The target is cobalt-precorrin 5A hydrolase from Actinomycetospora, or possibly one domain of it: MLVLGVGIEPGTPLAHLADAVDALGLDGFAVVATIDIRAGEPAVAALAGDRLLRVYPAAVLDTVDVPHPSPVVRRLTGTGSVAEAAAILAAREVGEGVLVTPKQRGRGVTVAVAR

The starting nanobody is: QVQLQESGGGLVQPGGSLRLSCAASGFTFRNATMNWVRQAPEKGLEWVSAINFVDGRTYYKDSVKGRFTVSRDNAKNTLYLQMNSLKPEDAAQYYCAKDGDNEDVPFDYRGQGTQVTVSS

Backbone model:
């Protein structure tokens, strides 16, 4: 079961998000995951459709970036960090929690895949 | 303007319990993810717990999981932290904090705090 993690700038059109997802070449995904302040983005809602949408607070996403810990514990790296962290967290709920595709940048959006 | 007021701190023995409250005003409380953070003397700010606004799911730092419970009452604009099985290492000034609107800064605002002291 694949999880799509999404980091997105406010107002990014669905077309830009869809292009980034299409470039991944996935056979399918069951869950869309992102930061909770982006749950209301129209592009995210449209992409998710009937799929499960999982959202996470920033502080929770920050707990996932463990391979390269920084002395700055209260900061998150930008949109790319959201995509990978959200994908991993949601994949831990439904699968192995393993990153399959690291972040891939699009226009105003970053996507990542976990299982 | 955002205002947060913590209360409920005090002195307890190890193993004891306290319930913290945070009265919020100046923003739409039900649309904000809320956090508890703490600071011991001469230490940095440590995230403790969060409750998101979308579905009310709760999250905890590993060291408090199973002992602390965060909750909210959107009708009363109030955030709570039930702290059970308190340990000396839990002693700190506790703050409630509103998440910011920017992904890079998890805590925009906090109150004045309430002191929790745990002594043997």
């Amino acid at each position: 079961m694949l999880v799509l993690g999404v980091g997105i700038e406010p107002g990014t059109p669905l077309a830009h998000l869809a292009d980034a997802v299409d470039a991944l070449g996935l056979d399918g995904f069951a869950v869309v995951a992102t930061i909770d302040i982006r749950a209301g983005e129209p592009a995210v809602a449209a992409l998710a459709g009937d799929r499960l949408l999982r959202v996470y607070p920033a502080a929770v996403l920050d707990t996932v970036d463990v391979p390269h810990p920084s002395p700055v514990v209260r900061r998150l790296t930008g949109t790319g960090s959201v995509a990978e962290a959200a994908a991993i967290l949601a994949a831990r709920e439904v699968g192995e929690g393993v990153l399959v595709t690291p972040k891939q940048r699009g226009r105003g959006v970053t996507v990542a895949v976990a299982r | 303007q955002v205002q947060l007021q913590e209360s409920g701190g005090g002195l307890v023995q190890p193993g004891g319990s306290l319930r913290l409250s945070c009265a919020a005003s100046g923003f739409t409380f039900r649309n904000a993810t809320m956090n508890w953070v703490r600071q011991a003397p001469e230490k940095g700010l440590e995230w403790v717990s969060a409750i998101n606004f979308v579905d009310g799911r709760t999250y905890y730092k590993d060291s408090v999981k199973g002992r602390f419970t965060v909750s909210r009452d959107n009708a009363k604009n109030t955030l709570y932290l039930q702290m059970n099985s308190l340990k000396p290492e839990d002693a700190a000034q506790y703050y409630c904090a509103k998440d910011g609107d920017n992904e890079d800064v998890p805590f925009d605002y906090r109150g004045q705090g309430t002191q929790v002291t745990v002594s043997s």

Every structure and binding effect described here is a computational prediction rather than a measurement.

The first round mutates Asn35 to Val in the binder's CDR1, and predicted binding weakens relative to the starting design, which remains the baseline. Asn35 only grazes target Ala59, yet the variant cannot be placed reliably on the target. So slight a contact does not explain the loss.

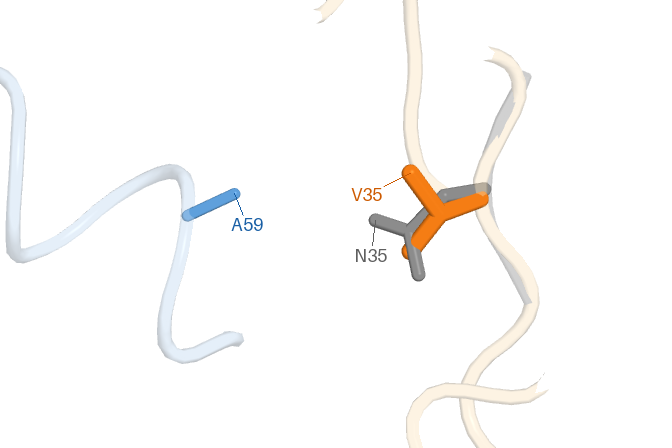
Asn35 to Val is overlaid on the earlier pose near target Ala59, with the old side chain gray, the new one orange and the target blue. Throughout, dashed lines are the polar contacts of just the one model drawn; the text follows the consensus of the predictions, so the two can differ.

Arg57 to His, in CDR2, lowers predicted affinity. The arginine forms a salt bridge with target Glu93, despite lying near the like charge of target Arg54. Histidine is shorter and mostly neutral, so it may be unable to keep that bridge, although its position is uncertain.

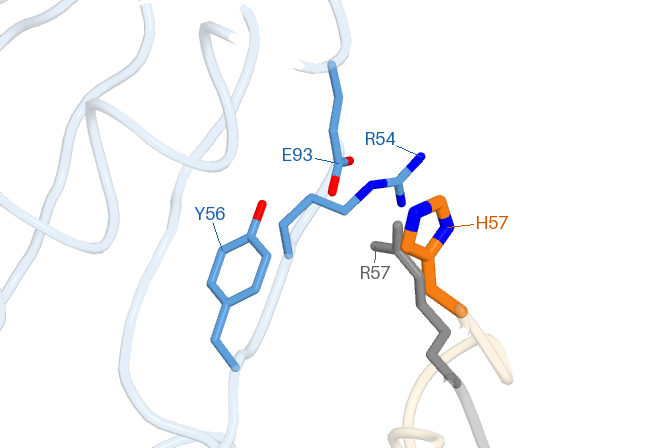
Arg57 to His is shown with target Arg54, Tyr56 and Glu93.

The next round evaluates Val54 to Asn in CDR2, which hurts modelled binding. The valine rests against target Val55, whereas the variant has no dependable placement. A polar amide is presumably a poor substitute in this contact between two hydrophobic residues.

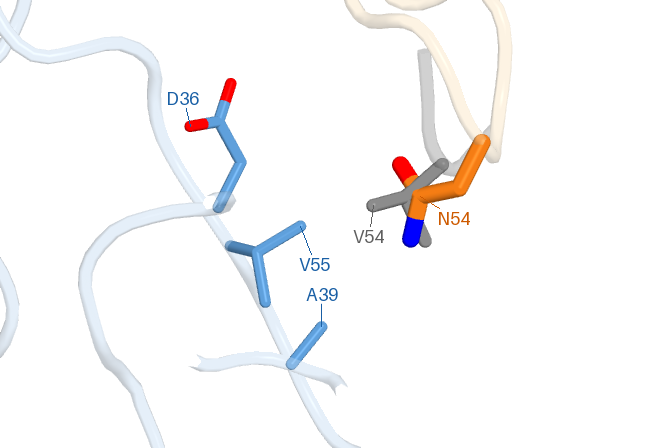
Val54 to Asn is overlaid on the earlier pose with target Asp36, Ala39 and Val55.

Asn52 to Ile, also in CDR2, is expected to impair binding. Asn52 lies against target Pro57, and with isoleucine the complex is no longer well defined. A branched, nonpolar side chain may be too bulky or too hydrophobic for this site.

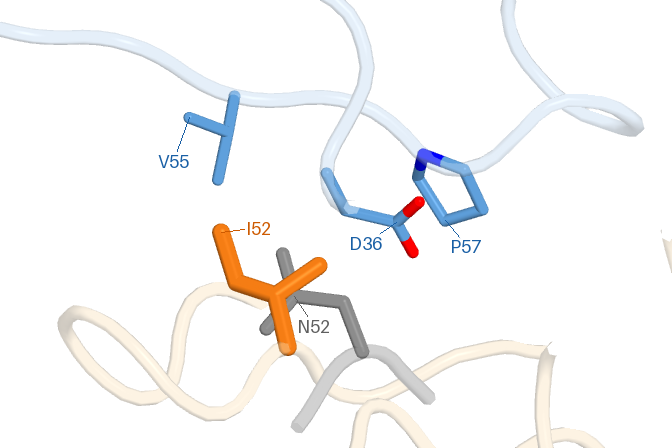
Asn52 to Ile is shown with target Asp36, Val55 and Pro57.

With Gly100 to Thr in CDR3, computed binding weakens. The glycine makes only glancing contact with target Ile37, and the variant's orientation is unresolved. Threonine adds bulk and restricts the backbone, either of which could disturb the loop.

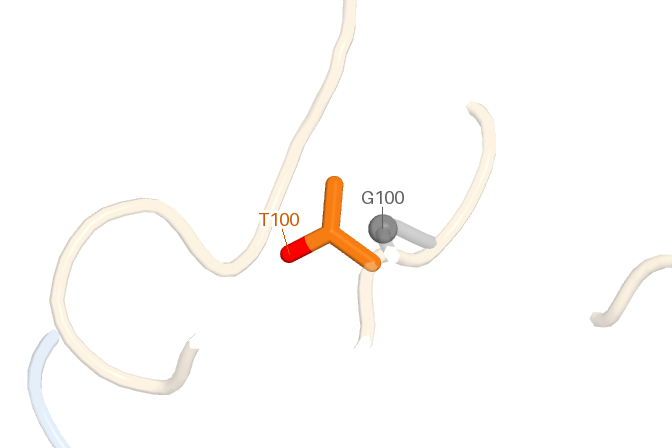
Gly100 to Thr is overlaid on the earlier pose, with no target residue close enough to draw.

Pairing Asp99 to Val with Pro106 to Thr in CDR3 reduces predicted affinity. Asp99 sits near the like charge of target Asp36, while Pro106 has no consistent partner. Removing that repulsion might seem useful, but no clear binding mode emerges, and the two mutations cannot be judged separately.

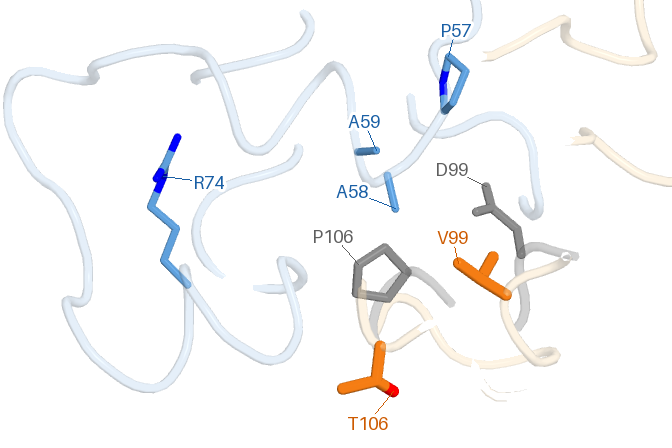
Asp99 to Val and Pro106 to Thr are shown with target Pro57, Ala58, Ala59 and Arg74.

Binding is next computed for Tyr59 to Thr in CDR2, and it suffers. The tyrosine spreads across target Tyr56, Pro57 and Val60. The variant's contacts are uncertain, but threonine probably cannot cover the nonpolar surface that an aromatic ring does.

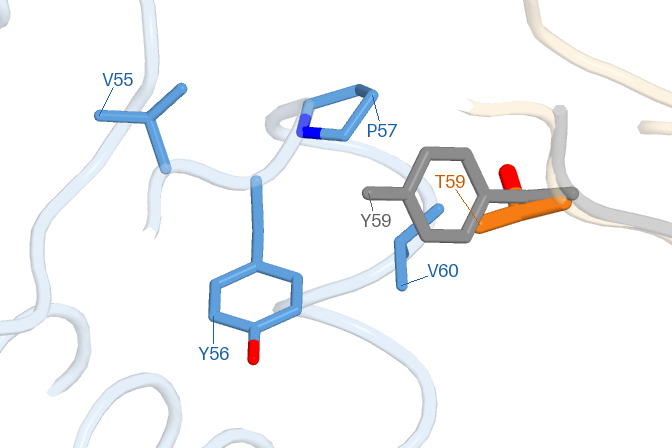
Tyr59 to Thr is overlaid on the earlier pose with target Val55, Tyr56, Pro57 and Val60.

Phe53 to Asp, in CDR2, is predicted to impair binding. The ring lies against target Asp36 and Ile37, and without it the binder finds no convincing fit. Aspartate would both remove nonpolar surface and bring a negative charge toward Asp36, a plausible double penalty.

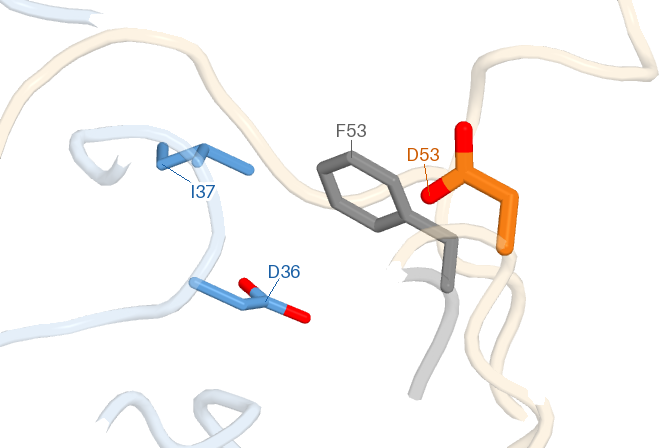
Phe53 to Asp is shown with target Asp36 and Ile37.

With Gly100 to Arg and Asp101 to Asn in CDR3, modelled binding weakens. Both original residues brush target Ile37, and Asp101 also brushes target Arg38. A more positive loop may sit poorly beside that arginine, but the geometry is unresolved and neither mutation is tested alone.

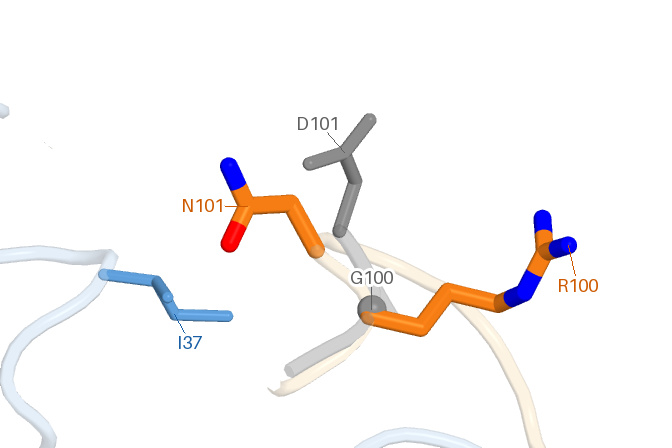
Gly100 to Arg and Asp101 to Asn are shown with target Ile37.

Asn52 to Ser, in CDR2, improves predicted affinity and enters the baseline. Where asparagine presses on target Pro57, serine only skims that residue and target Asp36. Taken with the loss for isoleucine, this suggests that a small polar residue suits the position, perhaps by leaving its neighbours room to settle.

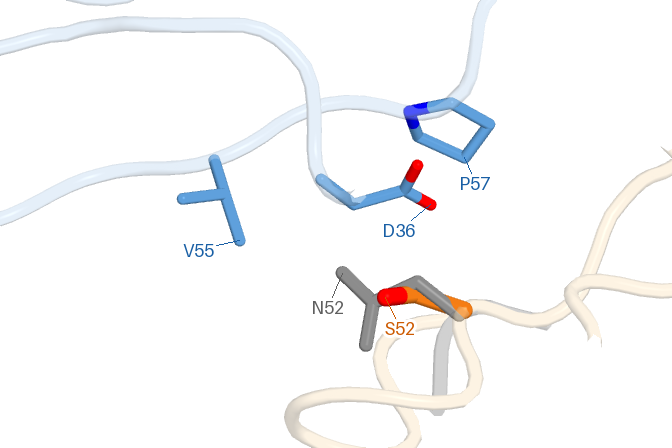
Asn52 to Ser is shown with target Asp36, Val55 and Pro57.

The following round evaluates Thr33 to Lys in CDR1 with Asp104 to Gln in CDR3, which together hurt predicted binding severely. Thr33 hydrogen-bonds to target Asp36 and rests on Pro57, while Asp104 lies against target Arg75 and Leu76. The variant cannot be positioned with confidence. Lysine could complement Asp36 in charge yet be too long for the site, although this pair cannot establish which mutation is responsible.

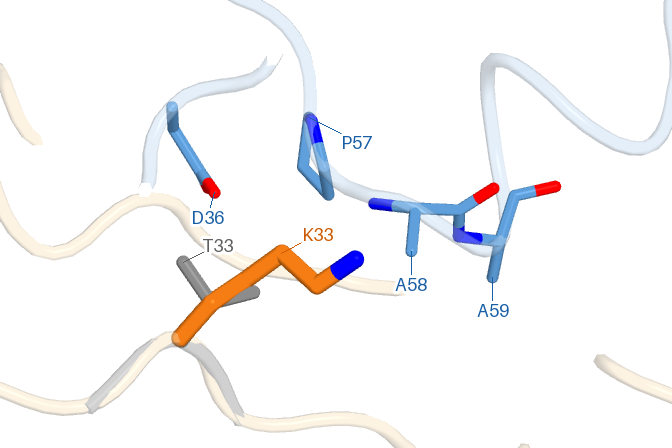
Thr33 to Lys is overlaid on the earlier pose with target Asp36, Pro57, Ala58 and Ala59.

Thr33 to Asp in CDR1, combined with Asp101 to Glu in CDR3, is expected to impair binding greatly. No reliable arrangement is found. Aspartate would replace a hydrogen-bond partner of target Asp36 with a like charge, whereas Asp101 has only light contacts with target Ile37 and Arg38 to lose. Both large losses involve replacing Thr33, which suggests, without isolating it, that its compact, hydroxyl-bearing side chain matters.

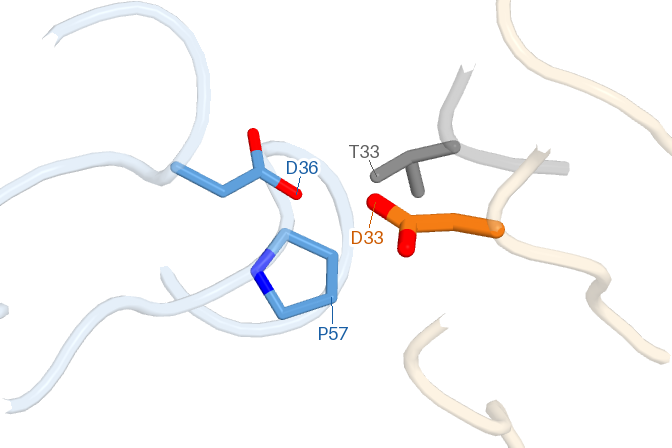
Thr33 to Asp is shown with target Asp36 and Pro57.

With Pro106 to Ile in CDR3, predicted binding improves, and the mutation joins Ser52 in the baseline. Proline scarcely reaches target Ala58, but isoleucine fits against target Ala58, Ala59 and Asp62. The larger hydrophobic side chain probably buries more surface over the two alanines.

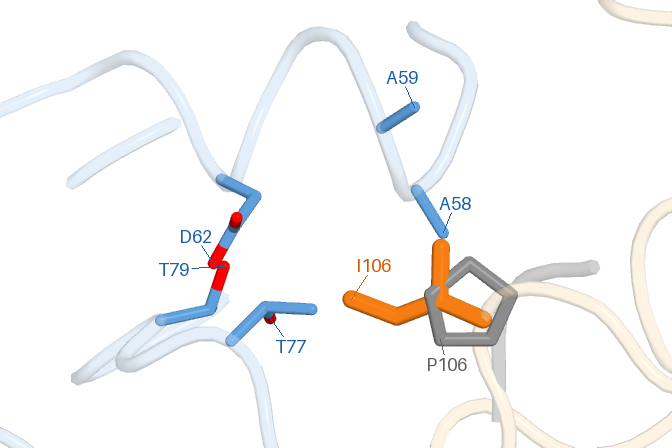
Pro106 to Ile is shown with target Ala58, Ala59, Asp62, Thr77 and Thr79.

Gly100 to Ser together with Asp104 to Glu, both in CDR3, lowers computed affinity. Serine keeps the same faint contact with target Ile37 as glycine. Asp104 in this baseline forms a salt bridge and a backbone hydrogen bond with target Arg75, whereas glutamate merely grazes target Leu76, Thr77 and Gly78. The longer acid may fit the loop less well, or the cost may come from losing glycine's flexibility.

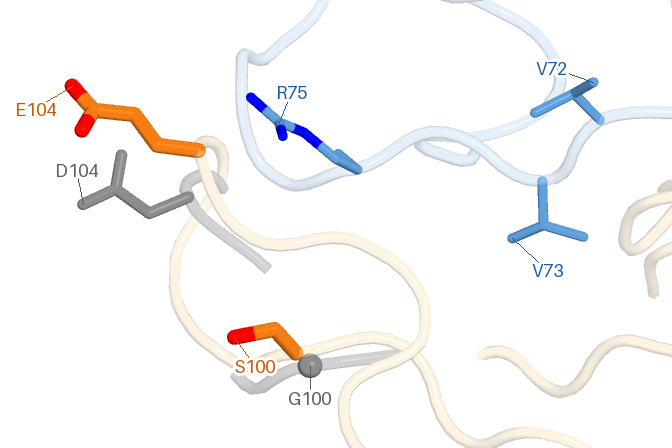
Asp104 to Glu and Gly100 to Ser are shown with target Val72, Val73 and Arg75.

Binding is then modelled for Asp104 to Glu with the reversion of Ile106 to Pro, and it declines. Glutamate gives up the bonds to target Arg75 and finds no stable partner. Proline lies against Arg75, in place of isoleucine's contacts with target Ala58, Ala59 and Asp62. Undoing a favorable mutation probably contributes, though glutamate's share is unknown.

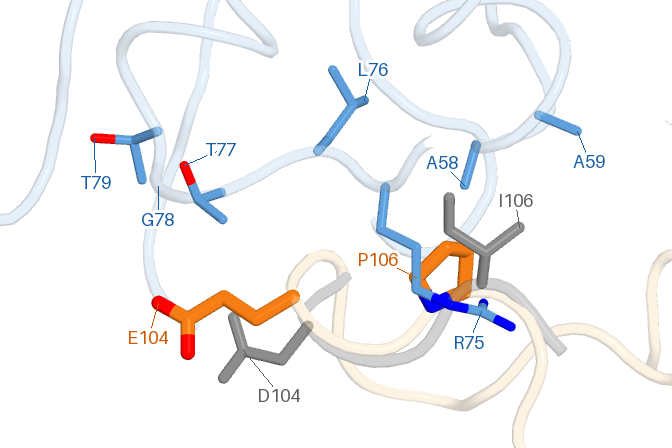
Ile106 to Pro and Asp104 to Glu are shown with target Ala58, Ala59 and Arg75 through Thr79.

Asn102 to Val, in CDR3, is predicted to impair binding sharply. The asparagine is only marginally in contact with target Ile37 and Arg38, yet the variant has no settled orientation. The contacts do not account for so large an effect; asparagine may instead support the loop's shape.

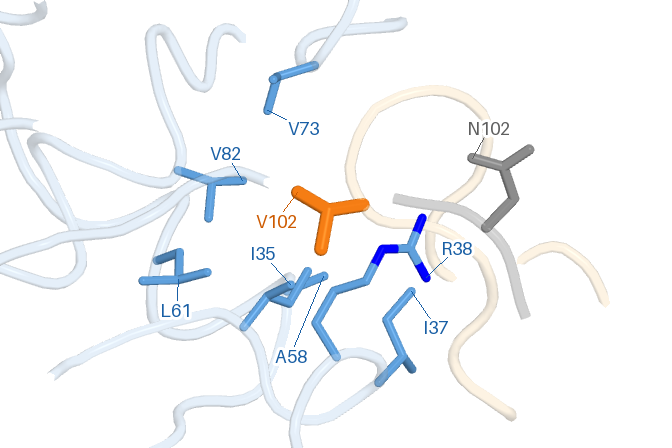
Asn102 to Val is overlaid on the earlier pose among target residues including Ile37, Arg38 and Val82.

With Asp104 to Gln alone, computed binding improves, and the mutation is carried forward. The salt bridge and backbone hydrogen bond to target Arg75 give way to light contacts with target Arg75, Leu76 and Gly78, so the contacts do not explain the gain. The bridge is evidently dispensable, and the earlier loss when this mutation accompanies Thr33 to Lys now points more firmly to the lysine.

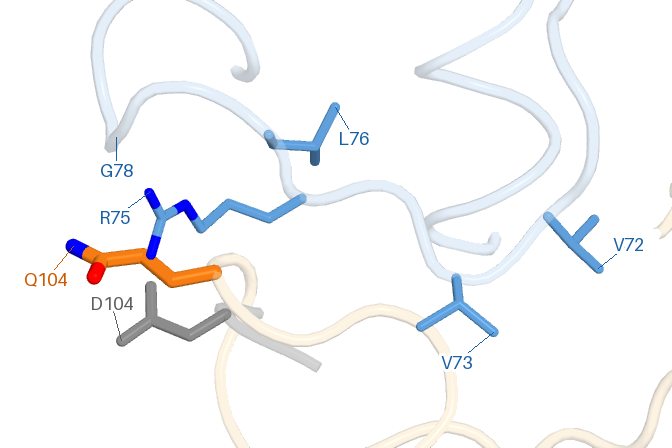
Asp104 to Gln is shown with target Val72, Val73, Arg75, Leu76 and Gly78.

Tyr59 to Leu, in CDR2, greatly weakens predicted affinity. The ring covering target Tyr56, Pro57 and Val60 is removed, and the complex becomes poorly defined. Since both threonine and leucine fall short, neither a hydroxyl nor hydrophobicity alone seems sufficient, and tyrosine's flat shape and reach probably matter.

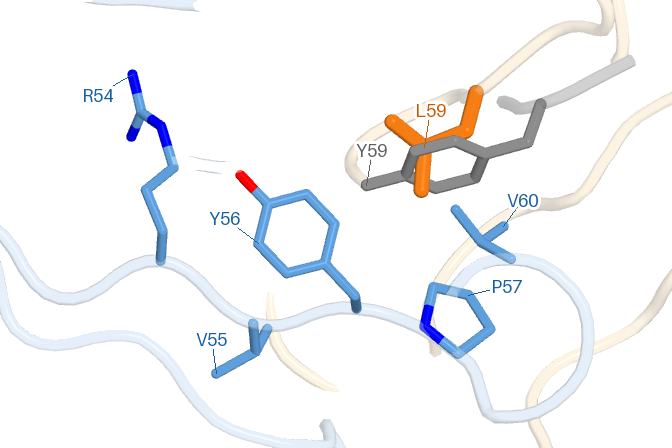
Tyr59 to Leu is shown with target Arg54, Val55, Tyr56, Pro57 and Val60.

The next round evaluates Asp99 to Glu with Asp101 to Ala in CDR3, which together help modelled binding and are both retained. Glu99 remains near the like charge of target Asp36, but now lies against target Ile37 and Ala58 and hydrogen-bonds to the Ala58 backbone. Ala101 brushes target Ile37 and Arg38 much as aspartate does, while binder Leu45 and Phe107 lose their contacts with target Val72. Glutamate's extra reach is a plausible source of the gain, but the credit belongs to the pair.

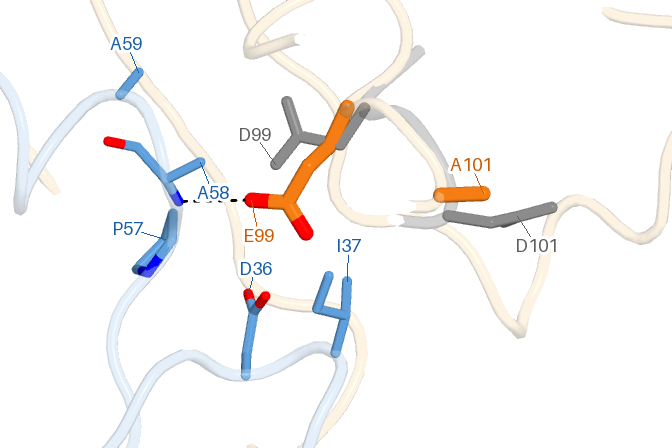
Asp99 to Glu and Asp101 to Ala are shown with target Asp36, Ile37, Pro57, Ala58 and Ala59.

The best design overall combines Asn52 to Ser, Asp99 to Glu, Asp101 to Ala, Asp104 to Gln and Pro106 to Ile. Its interface is modelled with confidence, and it is predicted to bind far better than the starting design. Its sequence is: QVQLQESGGGLVQPGGSLRLSCAASGFTFRNATMNWVRQAPEKGLEWVSAISFVDGRTYYKDSVKGRFTVSRDNAKNTLYLQMNSLKPEDAAQYYCAKEGANEQVIFDYRGQGTQVTVSS

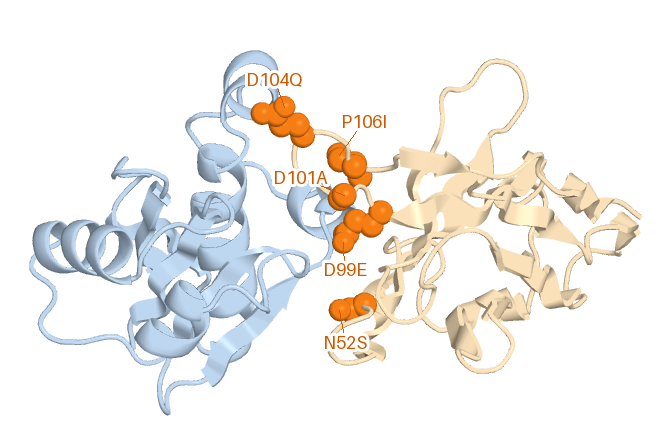
The whole complex shows the target in pale blue and the binder in pale orange, with side chains that differ from the start as orange spheres.

The predictions favor a binder that covers the target's largely nonpolar stretch from Tyr56 to Val60. Binder Tyr59 supplies an aromatic ring there, supported by Trp47, Ala50, Phe107 and a branched hydrophobic residue, Ile106. Beside this patch, they favor nonpolar Phe53 and Val54 against target Asp36 and Val55 respectively, and a compact hydrogen-bonding residue, Thr33, facing Asp36. Salt bridges complete the interface, linking binder Asp55 to target Arg54, binder Arg57 to target Glu93, and binder Glu103 to target Arg38, although of these binder residues only Arg57 is probed by mutation.

Elsewhere in the binder, the predictions prefer a small serine at 52, neutral glutamine over an acid at 104, and glutamate at 99 paired with alanine at 101. They argue against charged residues at 33 or 53, a polar amide at 54, and loss of the ring at 59. They also counsel caution with Asn35, Gly100 and Asn102: these residues make little direct contact, yet every variant that replaces one is predicted to bind less well.